# Substitutions in a minibinder against Mobile mystery protein A

The target was Mobile mystery protein A from Allomuricauda.

Target sequence: MRNKQKLLIEQLDQKLRPFSEARKVPIPERGWIHTIRTALNMTMAQLGTQLNITRQGVKNIEVSEANGRITLNSLKDVAHAMDLKLVYALVPVDGTINDLIQLKAEKLAKKIVLRTNQNMKLENQGIGDEKIEKTIKELADEIKREMRRSLWD

Starting binder sequence: NSDIEIIRLEIRALIYFLTMYLNMMDENEGDPEMTRKLERMYEKALRQLHENMRELERLEAEEEEEEEEQ

Computed backbone of the complex, before any changes:
């Protein structure tokens, strides 16, 4: 189970690697459809002809993208009409999916260790922060190896 | 079950604390006040460990019963 999950995460990170630089690219304020259409010197009427819709329909689509209300199917259809391919992914804000899991495991381990330490706080007087941090790291390593659902609680 | 997972992690944390106290007793050989404090901490952690182990057994039995009823 744990080794299978680790392999899946490694394969996912490999698949997501081409998208890592894309997370730095701002989406144009007027949307990609408008930006690319105008760069190609294509009128809304010409794109409408390819989509079998009116000029106003194309304007509505471009507004819909800019407002974040457009569907993935609509984006795919417009891209196809322009001889383009829609590509997309969900990527971590920073680093890899493996890094995300590590961060969650460390957060959970810290919560558990500090809560356990708090329950015994008068008895742990005189224990250095270094020893507590080592315990947190050791527990985090176990949490990551087991890949338990409690990571996401 | 999330409760079972949390209790297992607490048990692991307590085992790490028990090991830490034993090592500190060795490191503080010759300091009877510190050694006595560490022994009290060890005993408290051991009691908590046994309580958590009993609670884990209770929850696992409860989960097994629920699975058989389904």

All structures and binding changes described here were computational predictions, not experimental observations.

## Along binder helix 1

The first design, I6E+Y21F, was predicted to improve binding. Binder I6 had rested against target I112; E6 kept that contact and added salt bridges to target K111 and R115. Binder F21 gave up the tyrosine's hydrogen bond to target N124 and lay against the nonpolar L122 and I127. Either charge pairing or a better hydrophobic match could have accounted for the gain. This design became the reference, the best so far and the basis for further substitutions.

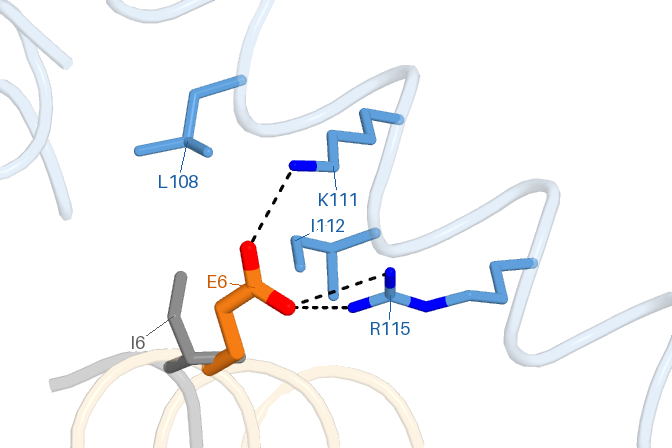
I6E, with the old side chain in gray, the new one in orange, and target L108, K111, I112 and R115 in blue. The close-ups each come from a single predicted structure, whose polar contacts are dashed; the text follows the consensus of the predictions, so the two can differ.

With Y16L+K44V, predicted affinity rose. Binder L16 lost the tyrosine's hydrogen bond to target E142 but fitted against T135, E138 and L139. On helix 2, V44 settled against target M120, which the lysine had only grazed. Compact nonpolar side chains may have suited these surfaces better, and both were carried into the new reference.

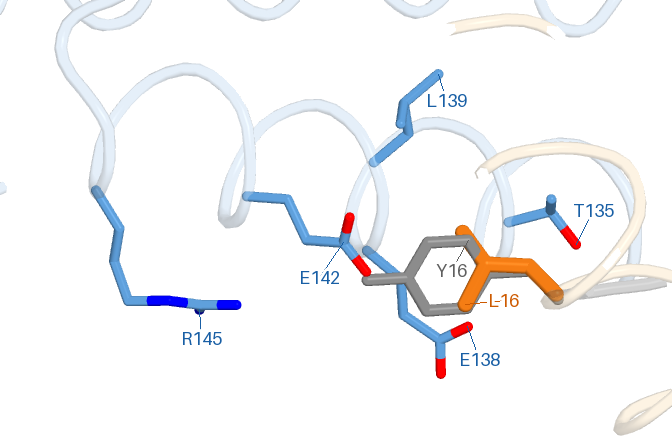
Y16L beside target T135, E138, L139 and E142.

L9I+T19R left predicted binding essentially unchanged. Binder I9 exchanged target L108 for L139 while staying against I112, I143 and R148. R19, at a position previously without steady contact, only brushed target E138. Neither substitution was kept.

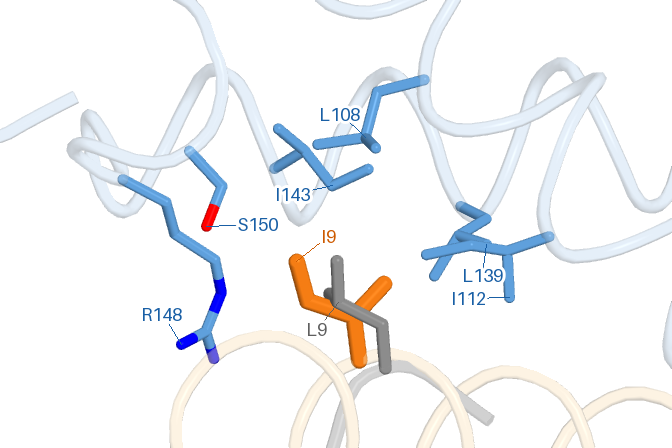
L9I among target L108, I112, L139 and I143.

## The middle of helix 1 and its surroundings

A13I+M41W was predicted to impair binding severely. The small binder A13 had sat against target T116; isoleucine also reached V113 and T135, while binder L16 lost contact with target E138 and L139, and binder F17 with V113. On helix 2, W41 touched target N124 in place of Q125. Added bulk may have pushed helix 1 out of position, and the reference was retained.

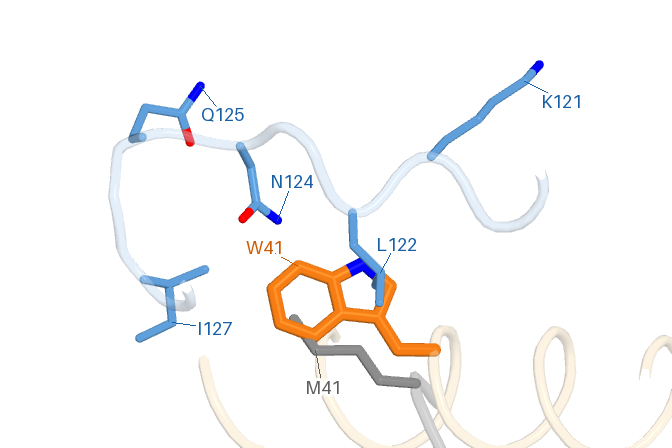
M41W near target L122, N124, Q125 and I127.

Predicted affinity fell sharply with E5G+L9V+E10Q+A13M. No reliable bound structure emerged, so the new contacts were unknown. The substitutions removed the binder charges paired with target R148 and R115, shortened a hydrophobic anchor at position 9 and enlarged position 13, any of which could have contributed.

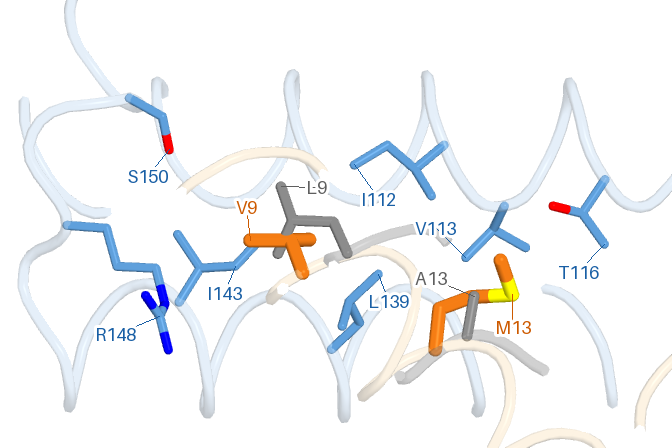
L9V and A13M with target I112, V113, T116, L139 and I143.

For A13G+F21W, the predicted effect was strongly negative. Binder G13 lost the alanine's contact with target T116. W21 added target M120 to L122 and I127, but neighboring binder M20 came away from I127. Glycine may have loosened the helix, or the larger ring may have crowded the target loop.

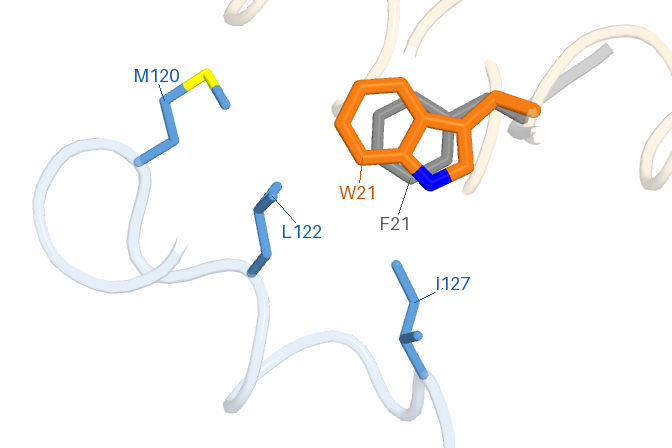
F21W next to target M120, L122 and I127.

## Helix 2 and the charged margins

E10F+L14A+Q48F+E51M had a neutral predicted effect. Binder F10 replaced a salt bridge to target R115 with packing against I112 and R115, while A14 gave up most of the leucine's contact with target T116 and M120. On helix 2, F48 covered target T116, N119 and M120, and M51 stayed clear of the interface. Gains and losses may have cancelled, and the reference stood.

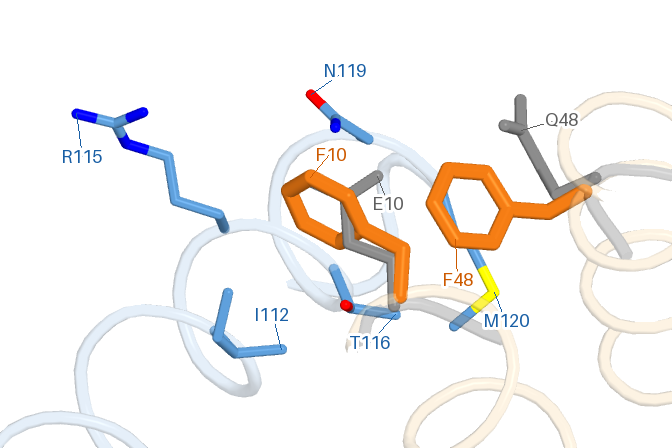
E10F and Q48F with target I112, R115, T116, N119 and M120.

Predicted affinity also held steady with E6N+E27Q, which was not kept. Binder position 6 lost its salt bridges to target K111 and R115, and position 27 its bridge to K131, while binder E5 gained a hydrogen bond to target S150. The lost pairs may have been worth little, as is common near solvent, or the new bond may have compensated.

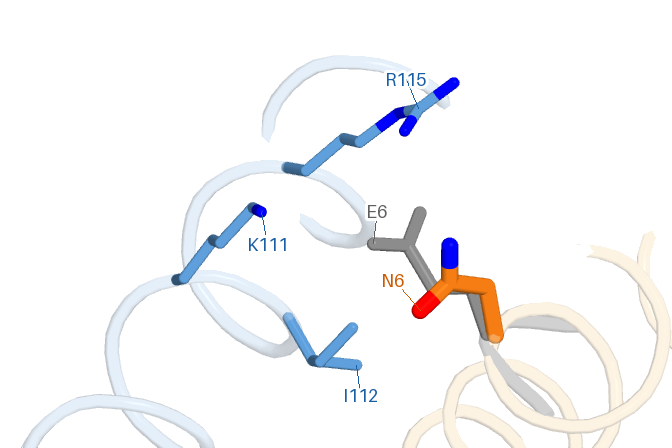
E6N near target K111, I112 and R115.

A45V+Q48L was predicted to destabilize the complex. Both new helix 2 side chains pressed against target M120, which their predecessors had scarcely reached. However, binder V44 lost its own contact with M120, and binder A13 left target T116. The added packing seemed to displace existing contacts.

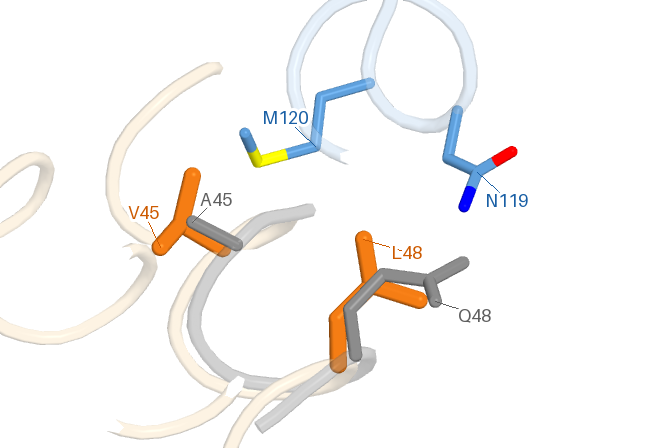
A45V and Q48L beside target N119 and M120.

## Charged and nonpolar positions on the helix 1 face

Predicted binding was much weaker for E5K+E10V+L16V+F21W, which could not be placed reliably on the target. Binder K5 put a positive charge where glutamate had paired with target R148, and V10 could not pair with R115. Two valines, which favor helices poorly, and a larger ring at position 21 were other possible causes.

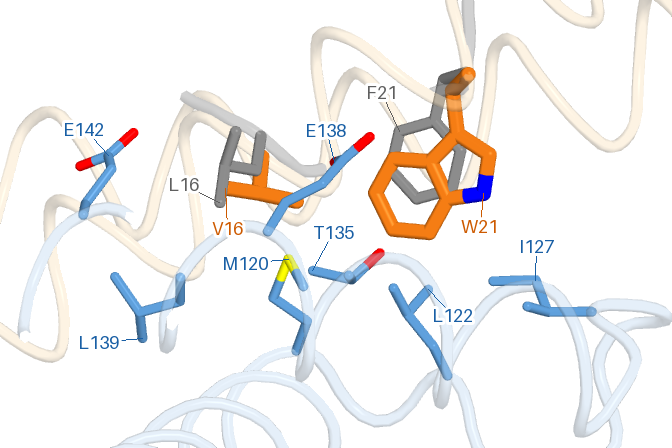
L16V and F21W laid onto the reference pose, with target M120, L122, I127, T135, E138 and L139.

E10R+L14H made little difference to predicted binding and was not carried forward. Binder R10 lost the salt bridge to target R115, H14 kept target T116 but not M120, and binder E6 lost its bridge to K111. Tolerance of this charge reversal suggested that the pairing at position 10 was dispensable.

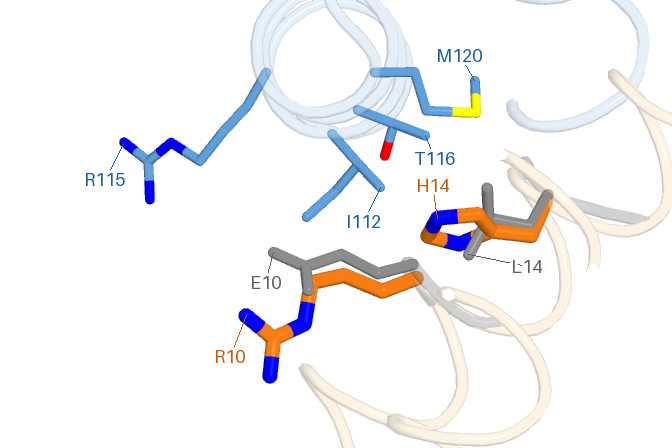
E10R and L14H with target I112, R115, T116 and M120.

The predicted effect of E6L+L16Y was negative. Binder L6 gave up both salt bridges and made only glancing contact with target I112 and R115. Y16 regained its hydrogen bond to target E142 but lost T135. Since the loss of E6 had been tolerated earlier, this pointed to a preference for leucine over tyrosine at position 16, although no design isolated that substitution.

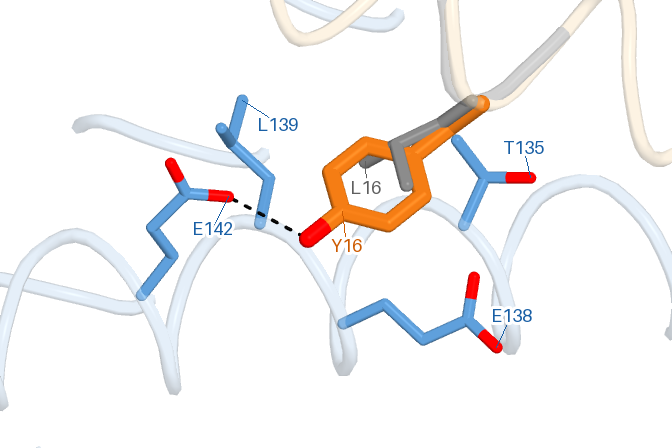
L16Y beside target T135, E138, L139 and E142.

L16G+M20P+F21Y+V44L was predicted to destabilize the complex greatly, and no dependable binding arrangement was found. Binder L16 had rested on target T135, E138 and L139, and M20 on target I127 and K131. Glycine and proline probably removed much of that packing and disrupted helix 1; the roles of the other two substitutions could not be separated.

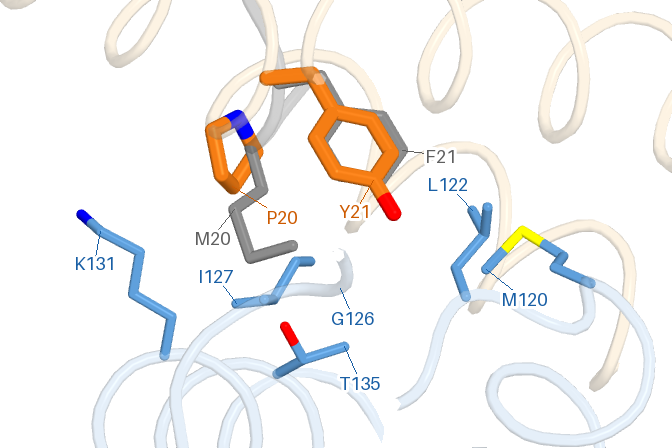
F21Y and M20P with target M120, L122, I127 and K131.

## The two ends of helix 1

With E5D+R8E+L9I+Q48F, predicted binding was stronger. Binder D5 kept the salt bridge to target R148, lay against that residue, and hydrogen-bonded to the side chain and backbone of target S150. E8 added a second bridge to R148, where R8 had made no steady contact. I9 again traded target L108 for L139, and F48 covered target N119 and M120, although binder A13 lost contact with T116. L9I and Q48F had each appeared in neutral designs, so the acidic pair was the likelier source of the gain. All four substitutions entered the new reference.

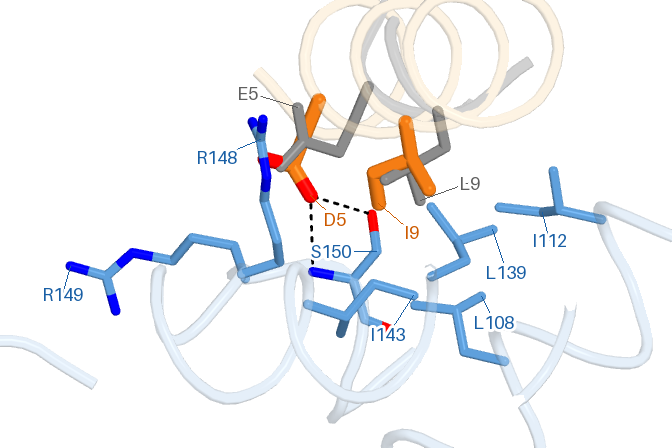
E5D and L9I with target I112, L139, I143, R148 and S150.

Predicted affinity fell steeply for F21K+E27L, and the modelled complex was too uncertain to assign contacts. Binder K21 placed a charge where phenylalanine had met target L122 and I127, while L27 could not pair with target K131. That bridge had been lost before without penalty, making the lysine the more probable cause.

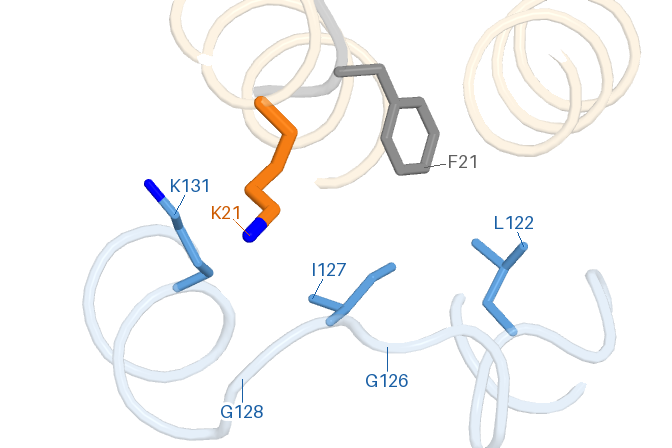
F21K laid onto the reference pose, with target L122, G126, I127 and K131.

S2I+E8K+E10D+R12L was predicted to impair binding. Binder K8 replaced a salt bridge with a like charge beside target R148, and L12 lost the arginine's bridge to target E142. D10 still paired with target R115, and I2 gained contact with D153. The two lost charge pairs plausibly outweighed that addition, and the reference was retained.

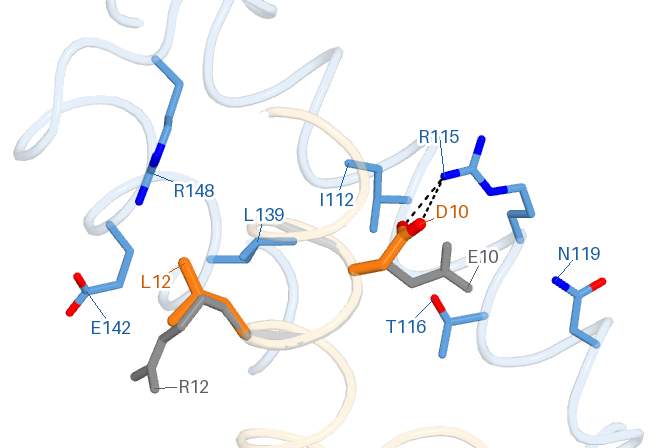
E10D and R12L with target R115, L139, E142 and R148.

## The interface as a whole

The best design was I6E+Y21F+Y16L+K44V+E5D+R8E+L9I+Q48F, whose predicted binding was far stronger than that of the starting binder.

Final binder sequence: NSDIDEIEIEIRALILFLTMFLNMMDENEGDPEMTRKLERMYEVALRFLHENMRELERLEAEEEEEEEEQ

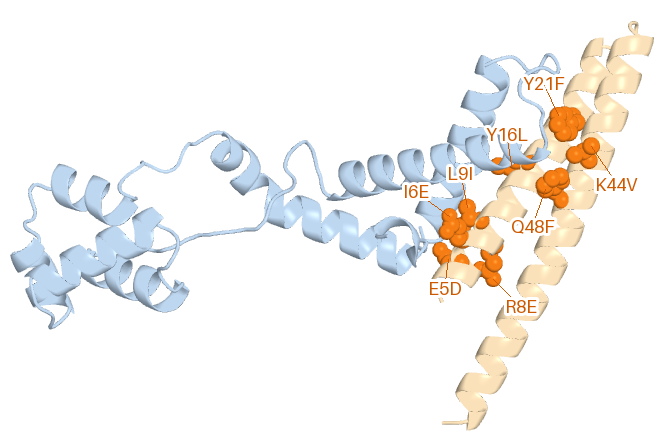
The final complex, with the target in pale blue, the binder in pale orange and the substituted side chains as orange spheres.

Because substitutions always came in groups, preferences at single positions remained inferences. The predictions favored a nonpolar face on binder helix 1: isoleucine or leucine at position 9 against target I112 and I143, leucine at 16 against T135 and L139, and phenylalanine at 21 against L122 and I127. Binder F17, never varied, packed broadly between target V113, M120 and I132, while V44 and F48 on helix 2 covered target M120. Around this core, the predictions favored acidic binder residues at 5 and 8 facing target R148, and arginine at 12 facing E142. The salt bridges from binder positions 6, 10 and 27 appeared more negotiable. The predictions argued against positive charge at binder positions 5, 8 or 21, tryptophan at 21, replacement of the small A13, and glycine or proline within helix 1.